# Mutating a nanobody against a DUF4327 protein

Target, the DUF4327 domain-containing protein from Cyanobacterium aponinum: MPRKQVIHPMVKLQQKVSSLVNSQIISPDDSIGKIALLFGSDWAFLKSELISFGFSMQDPVRDLLVVQKWDD

Starting nanobody (VHH), numbered sequentially along the chain: QVQLAETGGGLVQPGGARTLSCAASESILRLKSVGWYRQAPGKPRELVAEITSDGTTTYGDSLKGRFTISRDNAANTVNLQMNNLAPEDTALYYCNALLGRRRATLDYWGQGTQVTVSS

Structure prediction before any mutation:
């Protein structure tokens, strides 16, 4: 039987951001900080993680979409 | 955001030589690596050559020592010198750059430049 896979939180973020861009709800040029309201109570965690990975709230959303590796 | 622009492709006779150039919108000294990949129709994309920020070069196994990657810091380009070209070298050649953040690696690609070796 297939096992449930645990998806890396940043990969889940990438997938959601990609979907929002493809649906034209957000633009790849939007700042990362601008999308905070779309994540609700999860944002405090996600913001802290993004800062730890070296992103700022002023960076464009497109930079999240081109990450190939998240170093734990 | 890193933009990459490839130049130098075109039609080449067998045994000929050609230099591909990749211009980057950001200083190549700040990138983790810049490399060249190629993809022939019906084949997977494969590494041709890569140069890391410390100057270390890596080459794909199938090149038989015919290709050389180098940096031109003044021009802010990474160049691929291709010698003794053969029909099997016909492919779309892509520039690739890796940009490091603190704990993340971002992967940027150019649109590619076609090299066609006539048979």
């Amino acid at each position: 039987m297939p096992r449930k896979q645990v998806i890396h939180p940043m990969v889940k973020l990438q997938q959601k951001v990609s979907s929002l861009v493809n649906s034209q709800i957000i633009s790849p040029d939007d700042s990362i900080g601008k999308i905070a309201l779309l994540f609700g109570s999860d944002w405090a965690f996600l913001k802290s993680e993004l800062i730890s990975f070296g992103f700022s709230m002023q960076d464009p959303v497109r930079d999240l979409l081109v990450v190939q590796k998240w170093d734990d | 955001q890193v933009q990459l622009a490839e130049t130098g492709g075109g039609l080449v006779q067998p045994g000929g030589a050609r230099t591909l150039s990749c211009a980057a919108s950001e200083s190549i000294l700040r990138l983790k690596s810049v490399g060249w990949y190629r993809q022939a129709p019906g084949k997977p994309r494969e590494l041709v050559a890569e140069i890391t920020s410390d100057g270390t070069t890596t080459y794909g196994d199938s090149l038989k020592g015919r290709f050389t990657i180098s940096r031109d810091n003044a021009a802010n380009t990474v160049n691929l010198q291709m010698n003794n070209l053969a029909p099997e070298d016909t492919a779309l050649y892509y520039c690739n750059a890796l940009l490091g953040r603190r704990r993340a690696t971002l992967d940027y690609w150019g649109q590619g430049t076609q090299v066609t070796v006539s048979s």

The structures here were modelled rather than measured, so every effect on binding is a prediction.

## 1. Ala104→Phe/Tyr108→Arg

With Ala104→Phe/Tyr108→Arg in the nanobody's CDR3, the modelled interface deteriorated sharply against the starting design, our first reference. The mutant could not be placed reliably. Ala104 had nestled against target Phe55 and Trp70, where a phenyl ring may not fit, while Tyr108 had covered target Val66 and hydrogen-bonded to Asp63.

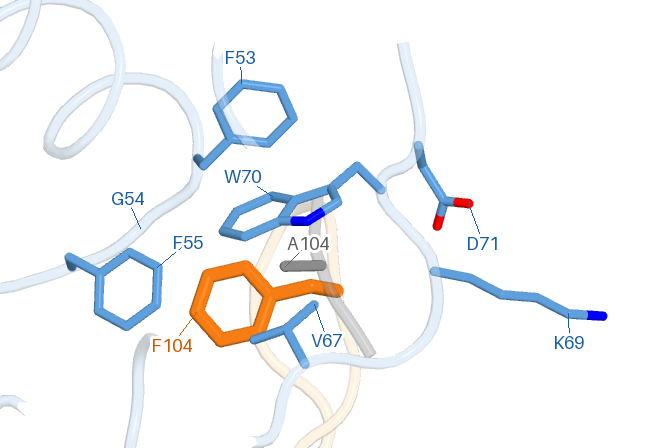
Ala104→Phe, with the old side chain in gray, the new in orange and target residues, including Phe55 and Trp70, in blue. Dashes in these pictures mark polar contacts in a single prediction; the discussion ignores those that don't recur across predictions.

## 2. Thr105→Val/Leu106→Lys

Thr105→Val/Leu106→Lys underperformed badly in silico, leaving the binding mode uncertain. Thr105 had paired its backbone with the target strand at Gln68 and Lys69, which valine could also do in principle. Leu106 had rested among target Phe55, Asp63, Val66 and Val67, a mostly hydrophobic site that probably resists a charge.

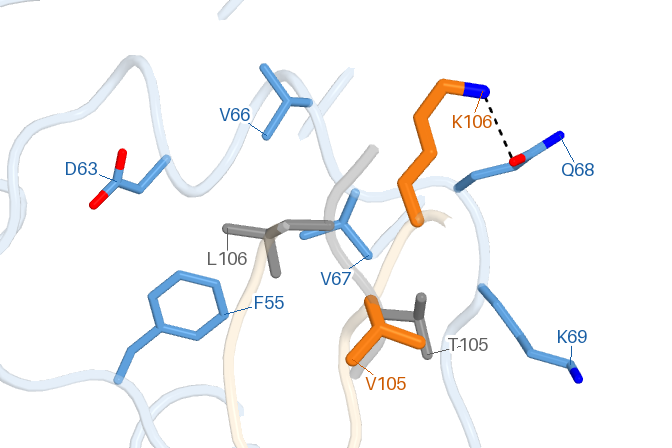
Thr105→Val and Leu106→Lys beside target Phe55, Val66, Val67 and Gln68.

## 3. Leu98→Asp/Arg102→Lys

The CDR3 pair Leu98→Asp/Arg102→Lys also fell far below the reference in silico, with no dependable complex. Leu98 had only grazed target Gln68, and Arg102 had bonded to target Phe53 through its backbone. These contacts do not explain so large a loss.

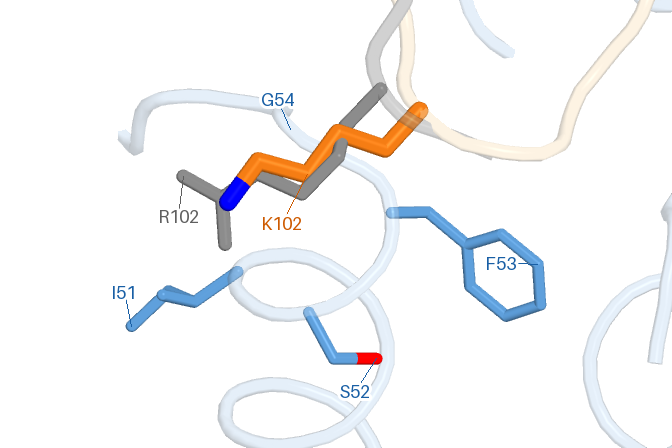
Arg102→Lys near target Ser52, Phe53 and Gly54.

## 4. Ala104→Val/Leu106→Ile

Under Ala104→Val/Leu106→Ile the modelled interface deteriorated severely, and no trustworthy arrangement emerged. Both original residues touched target Phe55. The replacements stayed hydrophobic but added branching next to the backbone, suggesting that shape matters at one or both sites.

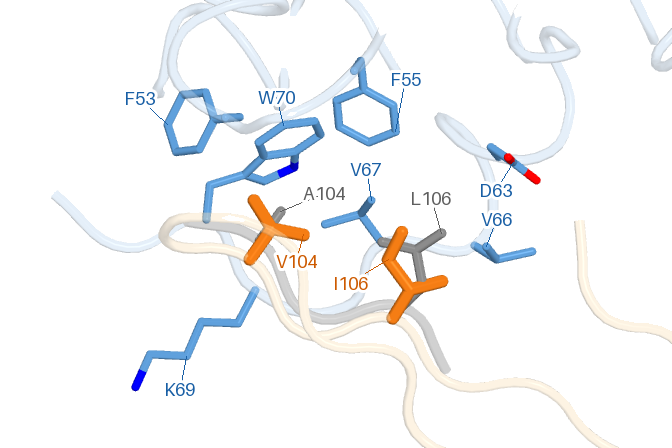
Ala104→Val and Leu106→Ile with target Phe55, Val66, Val67 and Trp70.

## 5. Leu98→Phe/Tyr108→Val

Leu98→Phe/Tyr108→Val underperformed heavily in silico and could not be positioned with confidence. Valine lacks the ring that lay over target Val66 and the hydroxyl to reach Asp63. The extra bulk at nanobody position 98 could also have disturbed the loop.

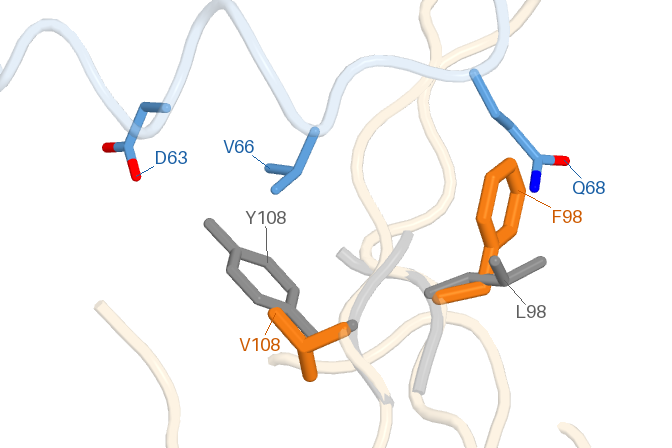
Leu98→Phe and Tyr108→Val, superposed on the earlier pose, with target Asp63, Val66 and Gln68.

## 6. Arg103→Ser/Leu106→Ile

A steep deterioration of the modelled interface followed Arg103→Ser/Leu106→Ile, again without a credible complex. Arg103 had spanned the site, hydrogen-bonding to target Ser52 and the backbones of Phe53 and Asp71. Serine has far less reach, but isoleucine had already appeared in a poor mutant, so either could be responsible.

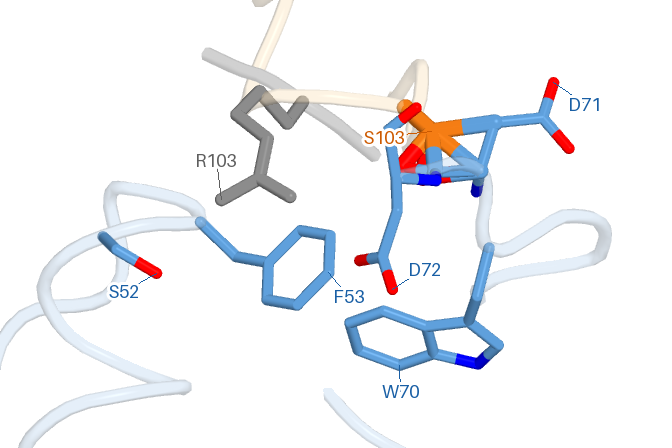
Arg103→Ser beside target Ser52, Phe53 and Asp71.

## 7. Arg101→Ser/Tyr108→His

Arg101→Ser/Tyr108→His underperformed by a wide margin in silico, its placement unresolved. Arg101 had lain along target Gly54 and Phe55 and formed salt bridges with Asp59 and Asp63. Since Tyr108 also bonded to Asp63, the pair altered that acid's partners on both sides.

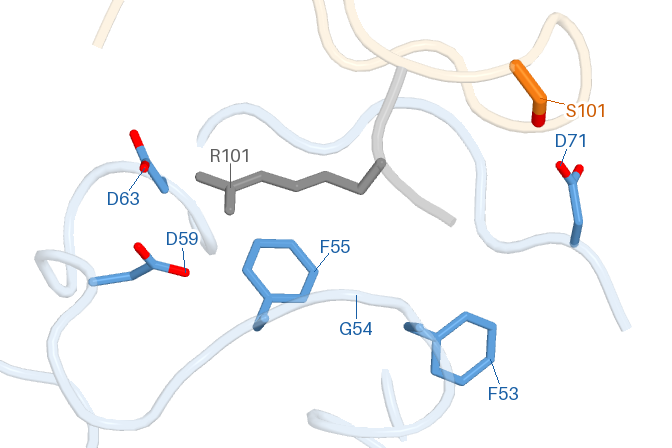
Arg101→Ser, overlaid on the earlier pose, with target Phe55, Asp59 and Asp63.

## 8. Arg101→Tyr/Arg102→Gln

The modelled interface deteriorated drastically with Arg101→Tyr/Arg102→Gln, and the mutant found no convincing orientation. Neighbouring positive charges were removed from a loop facing target Asp59 and Asp63, plausibly weakening the electrostatic attraction.

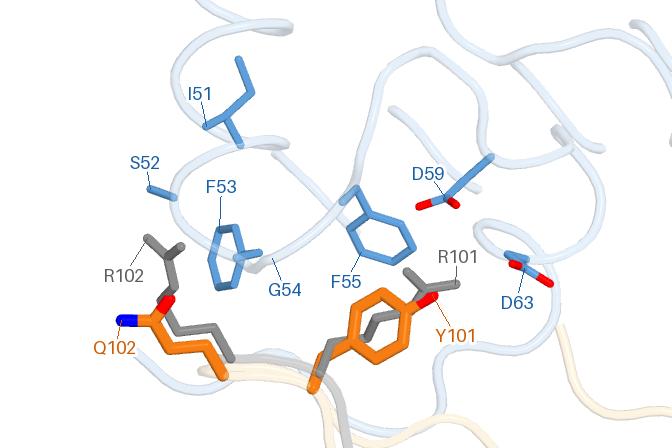
Arg101→Tyr and Arg102→Gln near target Phe53, Phe55, Asp59 and Asp63.

## 9. Arg102→Lys/Asp107→Asn

Arg102→Lys/Asp107→Asn improved the modelled interface and became the reference. Lys102 kept the backbone bond to target Phe53 and added contact with Gly54. Asn107 still paired with the target's Val66 backbone and touched Gln68, though its hydrogen bond to Gln68 lapsed. Shedding a negative charge may have suited this acidic surface. Lysine's presence here also cast suspicion on Asp98 in mutant 3.

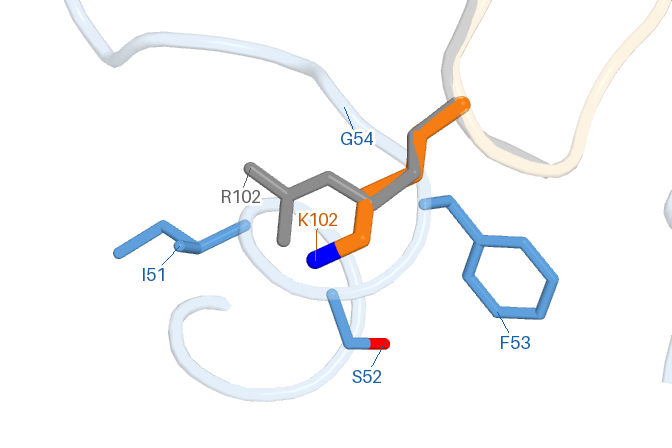
Arg102→Lys alongside target Phe53 and Gly54.

## 10. Arg101→Leu/Arg103→Gln

Against the new reference, Arg101→Leu/Arg103→Gln underperformed greatly in silico. Leu101 touched target Gly54 and Phe55 but gave up the salt bridges and a bond to the Gly54 backbone. Gln103 kept its backbone pairing but lost the side-chain bonds to target Ser52 and Asp71, and nanobody Ala104 slipped off Trp70. Surface contact apparently could not replace the polar network.

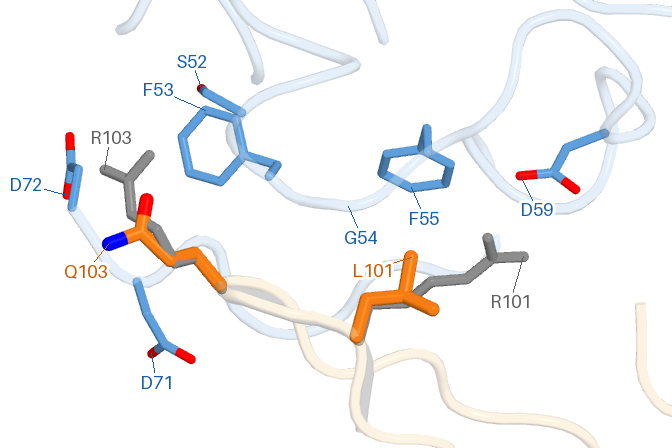
Arg101→Leu and Arg103→Gln with target Ser52, Phe55, Asp59 and Asp71.

## 11. Arg101→His/Asn107→Ser

Arg101→His/Asn107→Ser left the modelled interface about level, and the reference stayed. His101 lost the salt bridges yet still touched target Phe55 and hydrogen-bonded to the Gly54 backbone, while Ser107 preserved asparagine's contacts. The salt bridges thus seemed dispensable in this combination, although serine may have offset a cost.

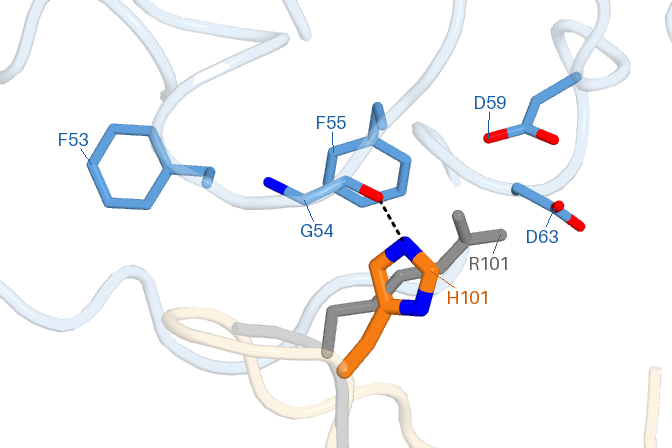
Arg101→His facing target Gly54, Phe55, Asp59 and Asp63.

## 12. Thr105→Leu/Tyr108→Met

With Thr105→Leu/Tyr108→Met, the modelled interface deteriorated substantially. Leu105 maintained the strand pairing but no longer leaned on target Gln68. Met108 covered target Val66 without tyrosine's ring or its bond to Asp63. A new bond from nanobody Asn107 to Gln68 evidently did not compensate.

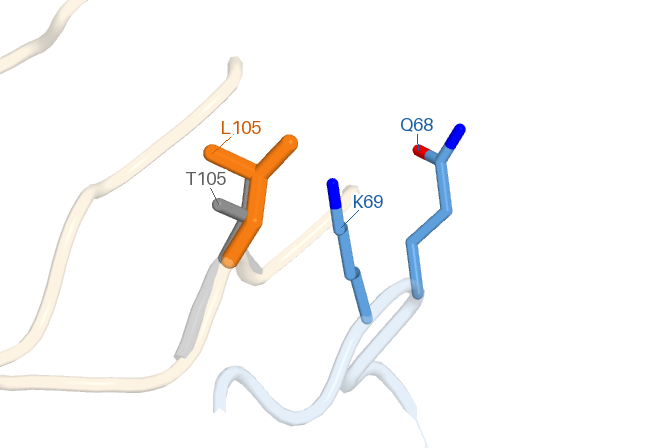
Thr105→Leu beside target Gln68 and Lys69.

## 13. Thr58→Ser/Asn107→Ser

Thr58→Ser/Asn107→Ser outperformed the reference in silico and replaced it. Position 58, in CDR2, stayed clear of the target, and Ser107 engaged target Val66 and Gln68 as asparagine had. The contacts do not explain the gain: Thr105 actually lost touch with target Gln68, and Tyr108 lost its bond to Asp63.

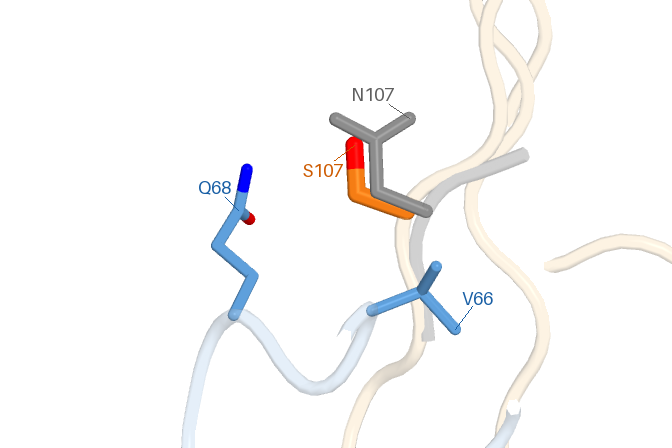
Asn107→Ser next to target Val66 and Gln68.

## 14. Leu98→His/Leu106→Arg

Leu98→His/Leu106→Arg caused a major deterioration of the modelled interface, with no reliable complex. Like lysine earlier, arginine brought a charge to the site lined by target Phe55, Val66 and Val67. Nearby Asp63 apparently offered no rescue, although His98 may have shared the blame.

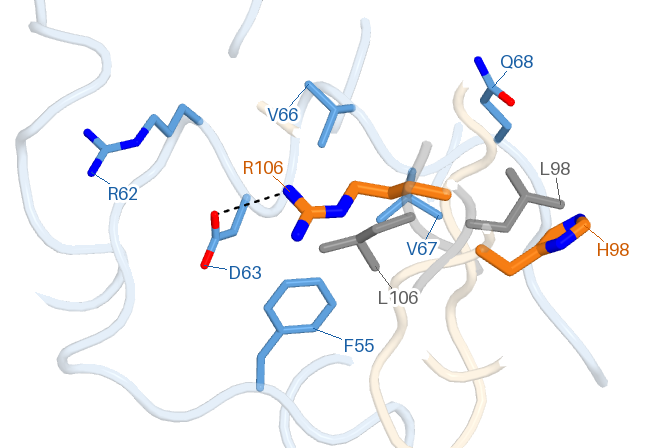
Leu98→His and Leu106→Arg with target Phe55, Asp63, Val66 and Gln68.

## 15. Leu106→Phe/Tyr108→Trp

Leu106→Phe/Tyr108→Trp underperformed in silico, though less severely. Both aromatics kept their predecessors' target partners. However, nanobody Arg101 let go of target Gly54, Phe55 and Asp59, and Lys102 moved in on them. The larger rings probably fitted at the price of rearranging the loop.

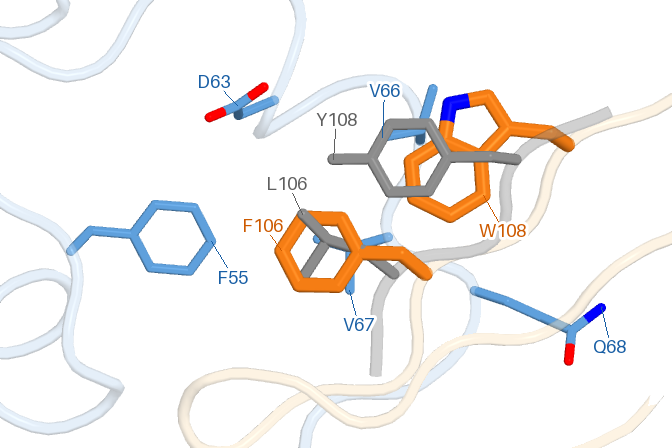
Leu106→Phe and Tyr108→Trp against target Phe55, Asp63, Val66 and Val67.

## 16. Leu98→Lys/Arg103→Ser

The modelled interface deteriorated strongly under Leu98→Lys/Arg103→Ser. Lys98, like leucine, merely brushed target Gln68. Ser103 held on to target Asp71 but lost the hydrogen bonds to Ser52 and Phe53. Nanobody Lys102 also lost its Phe53 bond and Ala104 left Phe55, suggesting that this stretch had loosened.

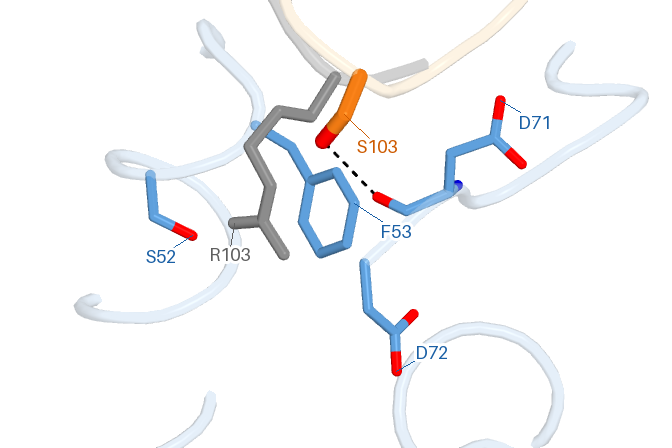
Arg103→Ser among target Ser52, Phe53, Asp71 and Asp72.

## 17. Lys102→Ser/Ala104→Ser

Lys102→Ser/Ala104→Ser underperformed markedly in silico. Ser102 only skimmed the target, and neither it nor Arg103 paired with the Phe53 backbone. Ser104 stayed against target Trp70, but both it and Leu106 lost Phe55. A hydroxyl may be poorly suited to that aromatic niche.

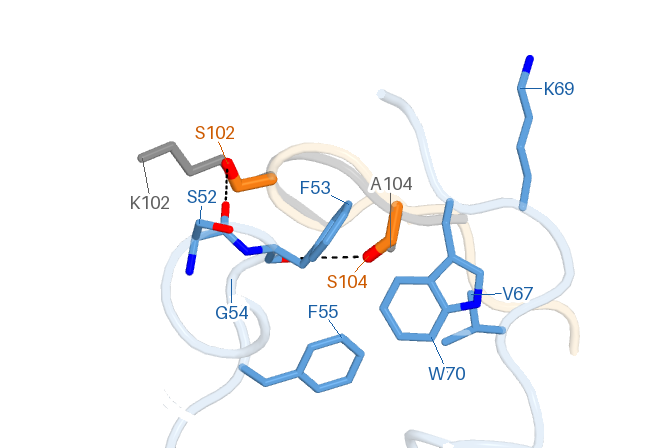
Lys102→Ser and Ala104→Ser near target Phe53, Phe55 and Trp70.

## 18. Leu29→Val/Gly100→Lys

The modelled interface improved with Leu29→Val/Gly100→Lys, which became the reference. Position 29, in CDR1, made no lasting target contact before or after. In CDR3, Lys100 formed a salt bridge with target Asp71 where glycine had offered nothing, the likelier source of the gain. Ala104 also reached target Phe53, while Arg101 and Lys102 traded backbone-directed hydrogen bonds for close contact with Gly54.

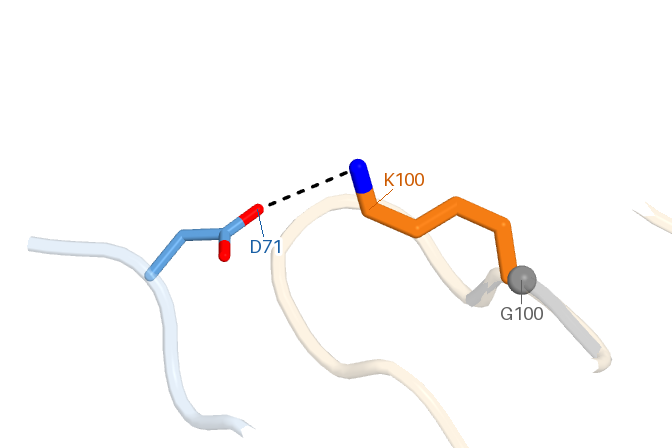
Gly100→Lys beside target Asp71.

## 19. Leu98→Gly/Leu106→Gly

Leu98→Gly/Leu106→Gly dropped far below that reference in silico. Gly98 made no persistent contact, and Gly106 scarcely met the surface leucine had filled around target Val66 and Val67. The Lys100 salt bridge vanished too. Some new backbone bonds formed, but they presumably could not offset a vacated hydrophobic site and a floppier loop.

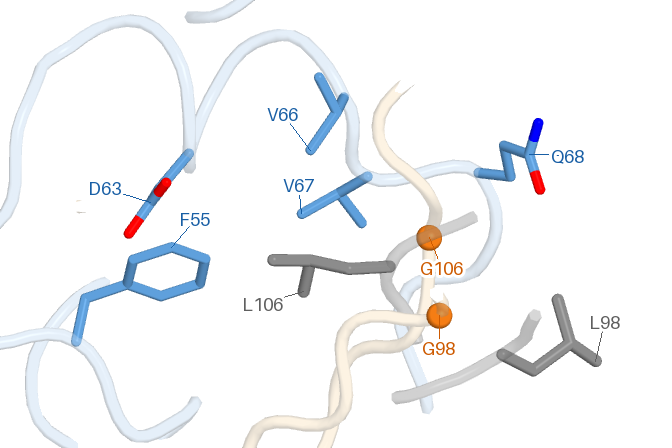
Leu98→Gly and Leu106→Gly with target Phe55, Val66, Val67 and Gln68.

## What this target wants

Mutant 18 was the best overall and far outperformed the start in silico, with a confidently modelled interface. It carried Leu29→Val/Thr58→Ser/Gly100→Lys/Arg102→Lys/Asp107→Ser.

Final nanobody: QVQLAETGGGLVQPGGARTLSCAASESIVRLKSVGWYRQAPGKPRELVAEITSDGTTSYGDSLKGRFTISRDNAANTVNLQMNNLAPEDTALYYCNALLKRKRATLSYWGQGTQVTVSS

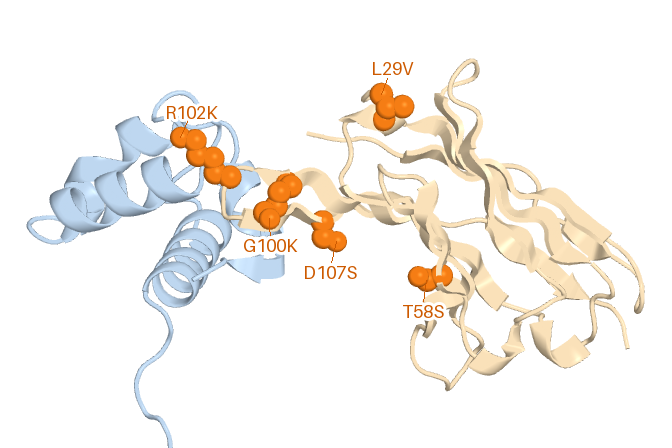
The final complex, with the target in pale blue, the nanobody in pale orange and side chains changed from the start as orange spheres.

The predictions favor an interface carried by CDR3 residues 100–108, with the backbones of Thr105 and Ser107 paired along target Val66, Gln68 and Lys69. Because mutations came in pairs, individual preferences remain inferences.

They favor a basic front half of the loop: Lys100 for target Asp71, Arg101 for Asp59 and Asp63, Lys102 beside Gly54, and Arg103 reaching Ser52 and the Asp71 and Asp72 backbones. Histidine was tolerated at 101 in one combination. The back half appears to need a precise fit: a small Ala104 against target Phe53, Phe55 and Trp70, Leu106 in the hydrophobic site, a small neutral residue at 107, and Tyr108 over Val66.

The models argue against enlarging Ala104 or making it polar, charging or reshaping Leu106, shortening Arg103, and stripping positive charge broadly. Every mutant that replaced Leu98, Thr105 or Tyr108 also underperformed in silico, so these are best kept, even though Leu98 hardly touched the target.